Scientist: The starting design is an antibody Fv against an HPr domain-containing protein from an unclassified Geomicrobium.

Target: MREAQIITIQLDENQTIFELSHCLSRYKSEVFVKKRVGGALYDVNLKSVLGLINLQLKNDDVVTVYAVGHDSREAVEAAVDFLS

Starting design: VH: DVQLQESGPSLVKPSQTLSLTCSVTGDSISRGGWSWIRKFPGNRLEYMGFVFSDGTALYNPSLKSRISITRDTSKNQYYLDLNSVTTEDTATYYCANLLLQYWGQGTLVTVSA VL: DIVLTQSPATLSVTPGNSVSLSCRASQSISSVLHWYQQKSHESPRLLIKYASQSLSGIPSRFSGSGSGTDFTLSINSVETEDFGMYFCQQDFGRSITFGGGTKLEIK

Predicted starting complex, target first:
Amino acid sequence: MREAQIITIQLDENQTIFELSHCLSRYKSEVFVKKRVGGALYDVNLKSVLGLINLQLKNDDVVTVYAVGHDSREAVEAAVDFLS
Amino acid sequence: DVQLQESGPSLVKPSQTLSLTCSVTGDSISRGGWSWIRKFPGNRLEYMGFVFSDGTALYNPSLKSRISITRDTSKNQYYLDLNSVTTEDTATYYCANLLLQYWGQGTLVTVSA
Amino acid sequence: DIVLTQSPATLSVTPGNSVSLSCRASQSISSVLHWYQQKSHESPRLLIKYASQSLSGIPSRFSGSGSGTDFTLSINSVETEDFGMYFCQQDFGRSITFGGGTKLEIK
Repeated sequence: MREAQIITIQLDENQTIFELSHCLSRYKSEVFVKKRVGGALYDVNLKSVLGLINLQLKNDDVVTVYAVGHDSREAVEAAVDFLS
Repeated sequence: DVQLQESGPSLVKPSQTLSLTCSVTGDSISRGGWSWIRKFPGNRLEYMGFVFSDGTALYNPSLKSRISITRDTSKNQYYLDLNSVTTEDTATYYCANLLLQYWGQGTLVTVSA
Repeated sequence: DIVLTQSPATLSVTPGNSVSLSCRASQSISSVLHWYQQKSHESPRLLIKYASQSLSGIPSRFSGSGSGTDFTLSINSVETEDFGMYFCQQDFGRSITFGGGTKLEIK
């Protein structure tokens, strides 16, 4: 099962990468973000610390959030709630 | 097509600073993050840290007081400085990109009196 | 730190046979586990990312599985070029760690 949403990033100043990883750890689906920067496409597992650092999510970035797994709808919704 | 190459001394005396250079071709170090990793005798790998394009660096806590990773974007090079070395710092040192997909050849540094 | 324990330390195999290499994490790391090969006098080469994702240019005989704490790298029909060291690596936690490695050698 695969679910995807396109969102605009809106993070609170107190939110951290570790909070997102913790939030998503309860879901069995793998959750990813795609972000295009110039000609480069980044496709990053949201539970990866190095992946998230490499992605450099900033407010107003437009990204695709997607998940693969049986709870993919719930996982995407949780990630979207955190990121927007 | 990204290539990384380590250079520097192969022998360092205890208490000195180990200084290595990574030369990068095929990509600009002004983007992304750039890592150092070492492999000890006996095949144990240790992630040492990275420097990122915004100038920030993150270090393995076990090395934090001794390590510095810096860059020179005009030369497309980044650097490792490890202070106050002991024989336990003898290892093969690798540079790599942040996600550890592209690695240099590695350079053996022996710390010996 | 999250400790990755690889077993066995050494695995002897006759070319043509299949093998499985184990990596166990001291706590759940979801699927944030990557596999590397390092042959003698070479740098590490990424084989599998995120437990099971294949990479362009890596032979299809390499596959990965697992999530949580138990992970496996499988090599179907080992070839002579496959002998060397294999490492797992995680970046789920705040510190990045590697397993101790498995040496794959000719029987």

How does it sit?

Colleague: Structures and binding outcomes here are all computed, with no experiment behind them. Numbering is sequential along each chain; H: and L: mark heavy and light, and target residues have no prefix. H:F50, H:F52, H:L98, H:L99 and L:I96 together cover a helical patch at L50, I53 and N54. The light chain also meets N45, K47 and S48 beside it, with L:D91 hydrogen-bonding to S48 and the backbone of V49 and L50.

Scientist: H:G32 has no steady contact, while H:L98 lies against L50, I53 and N54. Is predicted binding after H:G32Y and H:L98N up, down or flat?

Colleague: Down. The tyrosine hydrogen-bonds to Y42, but the asparagine only grazes L50 and I53, and H:L99 loses L50. Thinner coverage of that patch may be the cost, though the substitutions aren't separated.

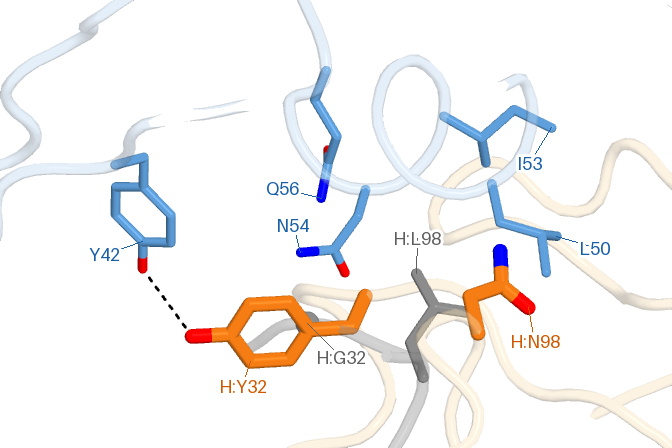
H:L98N and H:G32Y near Y42, L50, I53, N54 and Q56, with old side chains gray, new ones orange and target residues blue. Each close-up shows one of several predicted models, with close polar atoms joined by dashes; some don't hold up in repeat predictions, and the text doesn't count them.

Scientist: H:I29 makes no lasting contact, and L:R94 touches F18. What is the predicted effect of H:I29V with L:R94E?

Colleague: Negligible. The valine stays off the target and the glutamate still touches F18, so that contact apparently tolerates either charge. The starting design remains the current lead.

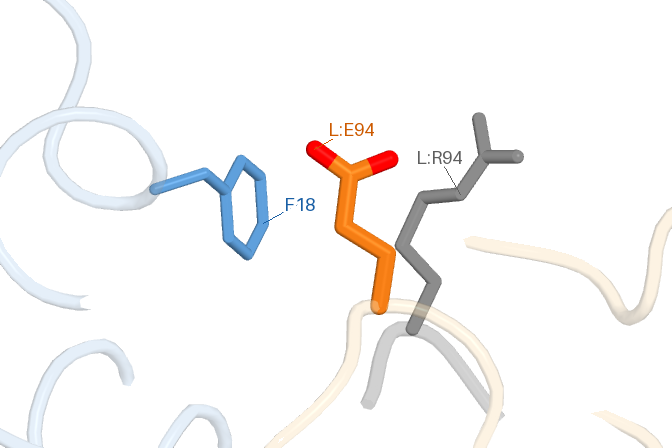
L:R94E beside F18.

Scientist: L:S31 hydrogen-bonds to E30, and L:V32 rests against K47 and S48. Do L:S31N and L:V32I impair modelled binding?

Colleague: No, they improve it, and this becomes the current lead. The asparagine bonds to N45 instead, and the larger isoleucine adds N45 to its contacts. L:G93 gains a backbone bond with K47 and L:I96 reaches V49, while L:S30 loses K47 and L:Y50 loses N45. The pair probably fits this stretch more closely.

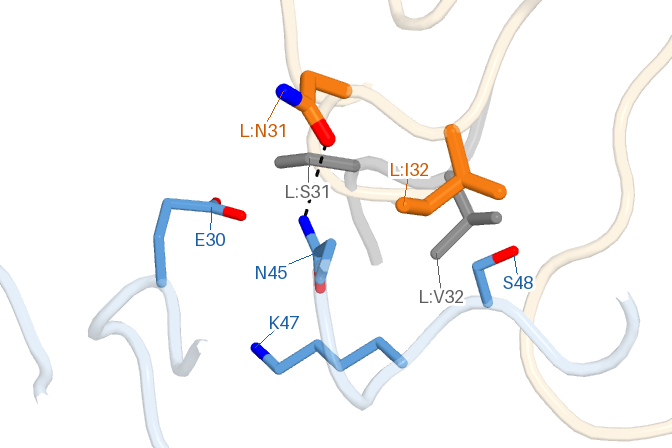
L:V32I and L:S31N with E30, N45, K47 and S48.

Scientist: L:I96 now touches V49 and L50. Is computed binding after L:I96D up, down or flat?

Colleague: Sharply down, with no reliable placement of the binder. Burying a carboxylate against nonpolar side chains would strip its water without offering a partner, which likely explains it.

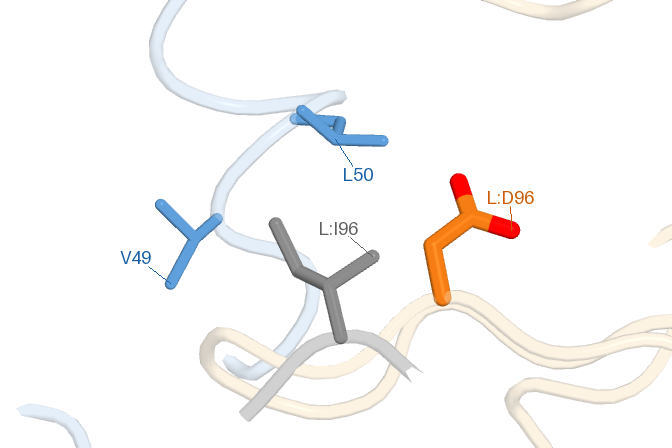
L:I96D next to V49 and L50.

Scientist: In the current lead, L:S30 hydrogen-bonds to E30. A verdict on the predicted consequence of L:S30G?

Colleague: Improvement, so we keep it. Glycine only brushes E30, and the contacts don't explain the gain. Extra backbone freedom in CDR-L1 is one possibility.

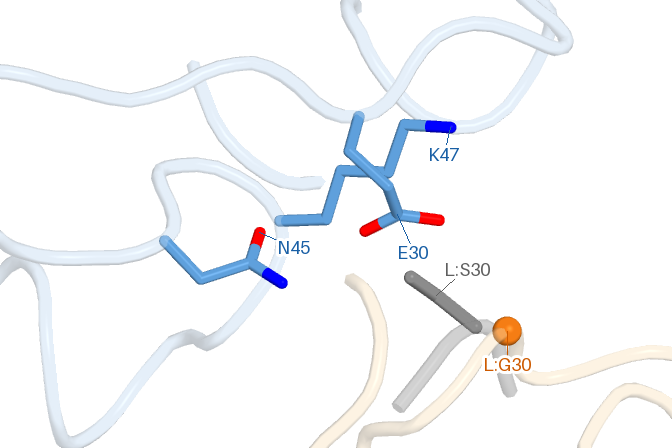
L:S30G near E30, N45 and K47.

Scientist: L:D91 has its bonds to S48, V49 and L50, and the L:G93 backbone bonds to S21 and K47. Do L:D91R and L:G93A impair predicted binding?

Colleague: Yes, severely, and the complex no longer models convincingly. Aspartate is well suited to accepting hydrogen bonds near the start of a helix, as here, whereas arginine is long and positive. The alanine could also contribute.

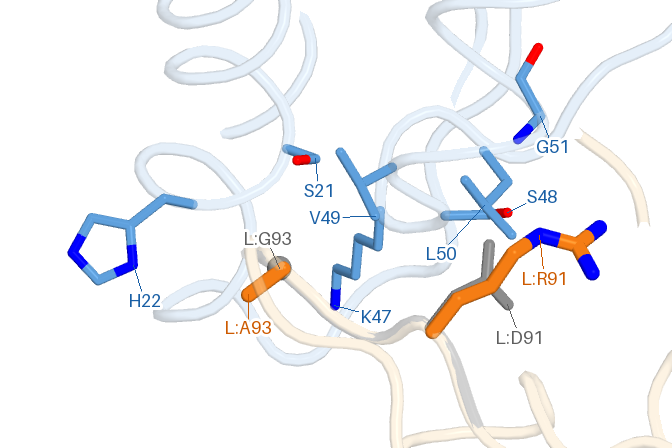
L:D91R and L:G93A laid onto the earlier design's pose, with S21, H22, K47, S48, V49, L50 and G51.

Scientist: Take L:D91W alone, replacing the same aspartate at S48, V49 and L50. Is expected binding up, down or flat?

Colleague: Far down, without a trustworthy pose. Changing this position alone is enough, presumably because a bulky indole cannot supply the carboxylate's hydrogen bonds.

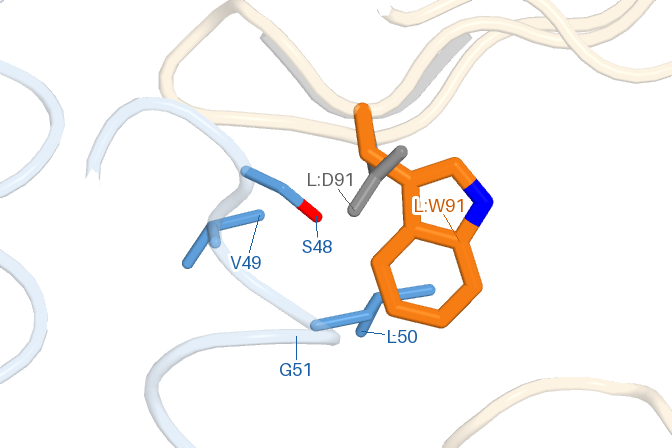
L:D91W laid onto the earlier design's pose, with S48, V49, L50 and G51.

Scientist: L:F92 lies against S25 and K47. How would you sum up the prediction for L:F92P?

Colleague: A steep decline, leaving the binder's position uncertain. Proline removes the aromatic surface and constrains the backbone right beside L:D91, and either could matter.

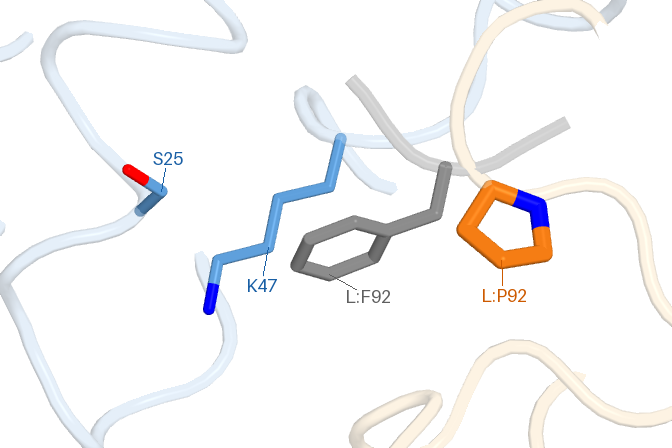
L:F92P beside S25 and K47.

Scientist: H:L58 touches F18, and L:G93 has its backbone bonds to S21 and K47. Do H:L58R and L:G93H impair computed binding?

Colleague: Yes, greatly. Yet the arginine still touches F18, the histidine bonds to S21 and K47, and L:Y50 regains N45. L:R94 does lose a salt bridge to E19 and contact with H22, both present in the current lead. A side chain at L:93 may disturb the loop, but the arginine could equally be responsible.

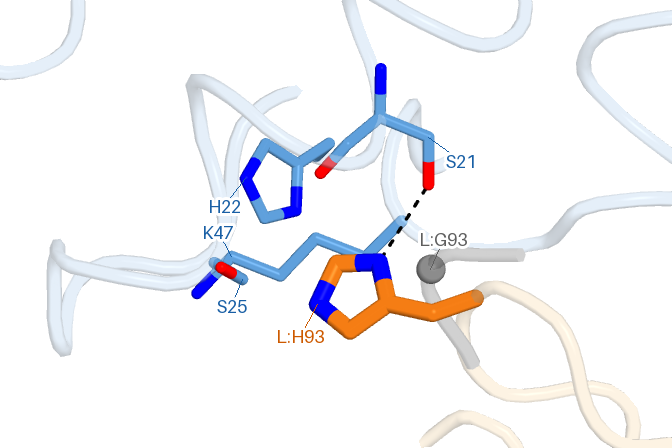
L:G93H among S21, H22, S25 and K47.

Scientist: L:D91G and L:F92M replace the aspartate bonded at S48 to L50 and the ring against S25 and K47. Is predicted binding up, down or flat?

Colleague: Down a long way, and no dependable pose emerges. Glycine cannot crowd the site, so missing carboxylate bonds are a plausible cause, although methionine's share is unknown.

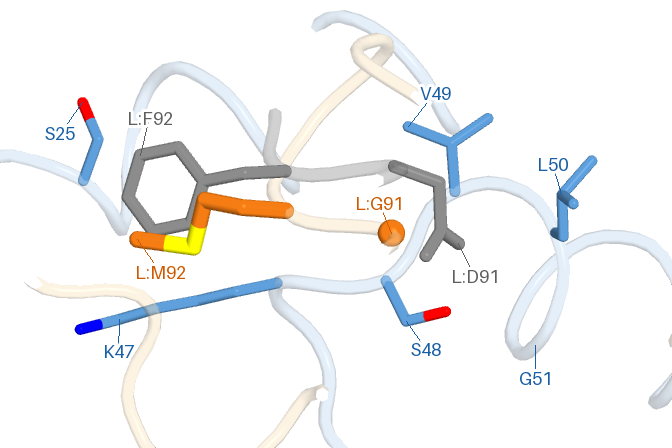
L:D91G and L:F92M with S25, K47, S48, V49, L50 and G51.

Scientist: H:L99 contacts L50 and N54, and L:F92 contacts S25 and K47. Briefly, what is the modelled consequence of H:L99Q with L:F92S?

Colleague: A large decline. Glutamine keeps only N54, serine just skims S21 and K47, and L:I96 loses V49. Both substitutions trade nonpolar surface for polar groups, probably loosening the fit.

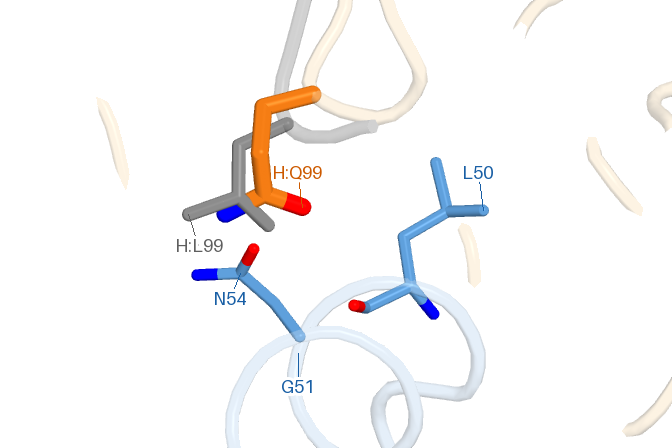
H:L99Q near L50, G51 and N54.

Scientist: L:D91L puts leucine where the aspartate bonds to S48 and the helix backbone. Does it impair predicted binding?

Colleague: Yes, badly, with no credible docking. Leucine branches like aspartate but its side chain cannot hydrogen-bond, suggesting that shape alone is insufficient here.

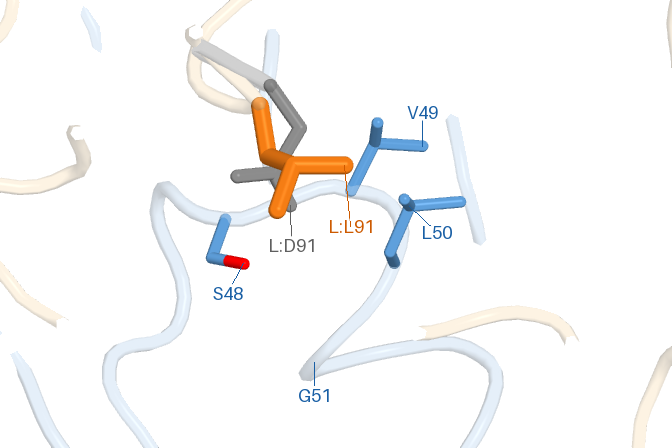
L:D91L laid onto the earlier design's pose, with S48, V49, L50 and G51.

Scientist: H:R31 has no stable contact, and H:L98 touches L50, I53 and N54. Is computed binding after H:R31S and H:L98V up, down or flat?

Colleague: Up, and both enter the current lead. Valine keeps leucine's partners, and serine lightly meets Q56. The H:G32 backbone bonds to Q56, H:F52 reaches I17, and H:L100 takes over L50 from H:L99. Smaller side chains may let the heavy loops settle closer, though neither substitution can claim that alone.

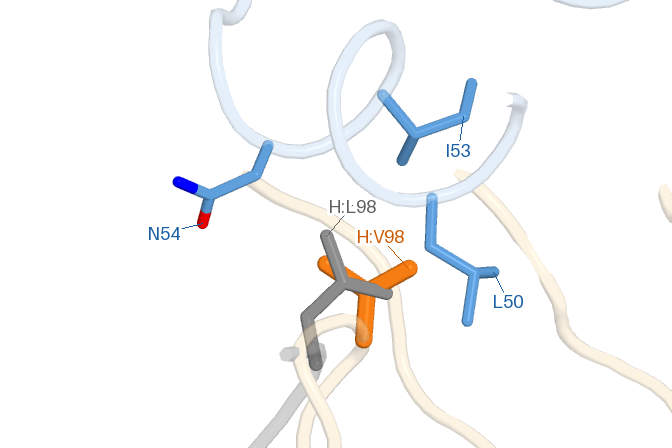
H:L98V with L50, I53 and N54.

Scientist: In this background L:I96 still touches V49 and L50. In a word or two, what is predicted for L:I96D here?

Colleague: Major decline, again with no settled pose. The heavy-chain changes apparently do nothing to offset a charge against that nonpolar pair.

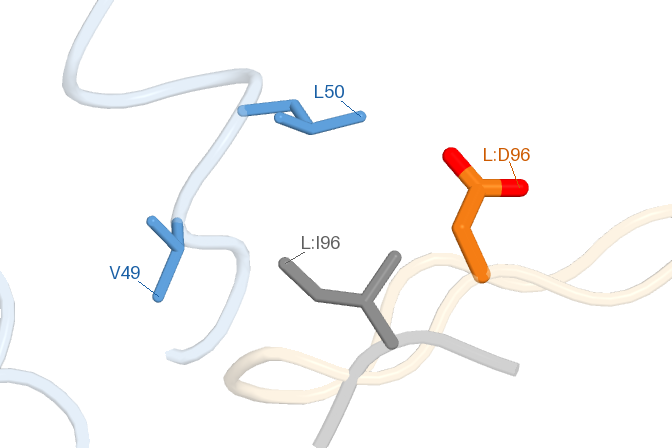
L:I96D against V49 and L50.

Scientist: H:V98 contacts L50, I53 and N54, while L:R94 forms a salt bridge with E19 and touches H22. Do H:V98T and L:R94N impair expected binding?

Colleague: No, they improve it, and both are kept. Threonine holds I53 and N54 but leaves L50, asparagine keeps H22 without the salt bridge, and H:F52 gains F18. Threonine has valine's branched shape, and its hydroxyl may suit the polar edge at N54. The contacts don't show which substitution helps.

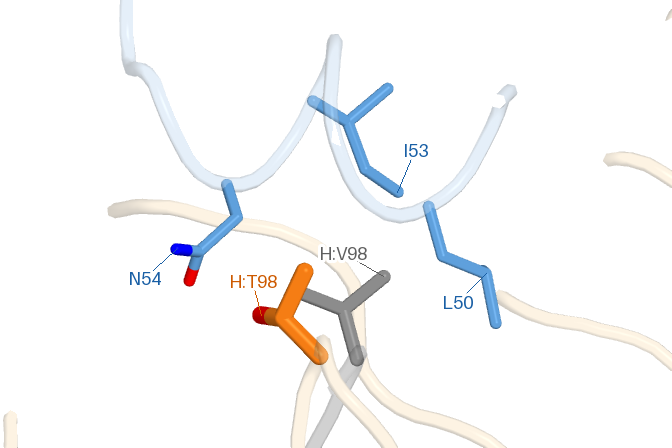
H:V98T beside L50, I53 and N54.

Scientist: Which design comes out best overall?

Colleague: That last variant. It carries H:R31S, H:L98T, L:S30G, L:S31N, L:V32I and L:R94N, has a confidently modelled interface, and is predicted to bind far better than the start.

Final design: VH: DVQLQESGPSLVKPSQTLSLTCSVTGDSISSGGWSWIRKFPGNRLEYMGFVFSDGTALYNPSLKSRISITRDTSKNQYYLDLNSVTTEDTATYYCANTLLQYWGQGTLVTVSA VL: DIVLTQSPATLSVTPGNSVSLSCRASQSIGNILHWYQQKSHESPRLLIKYASQSLSGIPSRFSGSGSGTDFTLSINSVETEDFGMYFCQQDFGNSITFGGGTKLEIK

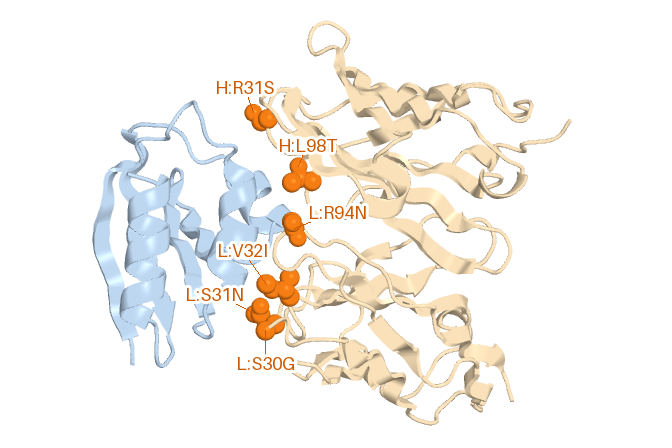
The whole final complex, with the target pale blue, the binder pale orange and side chains that differ from the start as orange spheres.

Scientist: So what does this target want from a binder?

Colleague: The predictions favor aspartate at L:91, bonding to S48 and the backbone of V49 and L50. Around it they favor nonpolar cover: L:I96 on V49 and L50, H:L99 and H:L100 on L50, H:F50 and H:F52 across F18 and I53, and L:F92 against S25 and K47.

With the caveat that these were tested in pairs, they also favor a small branched residue at H:98 facing I53 and N54, and L:N31 with L:I32 at N45. Glycine suits L:30 and looks safest at L:93, while L:94 seems not to need a positive charge. Avoid replacing L:D91, putting a carboxylate at L:96, or introducing proline at L:92, and be wary of polar replacements for H:L99 and L:F92 together.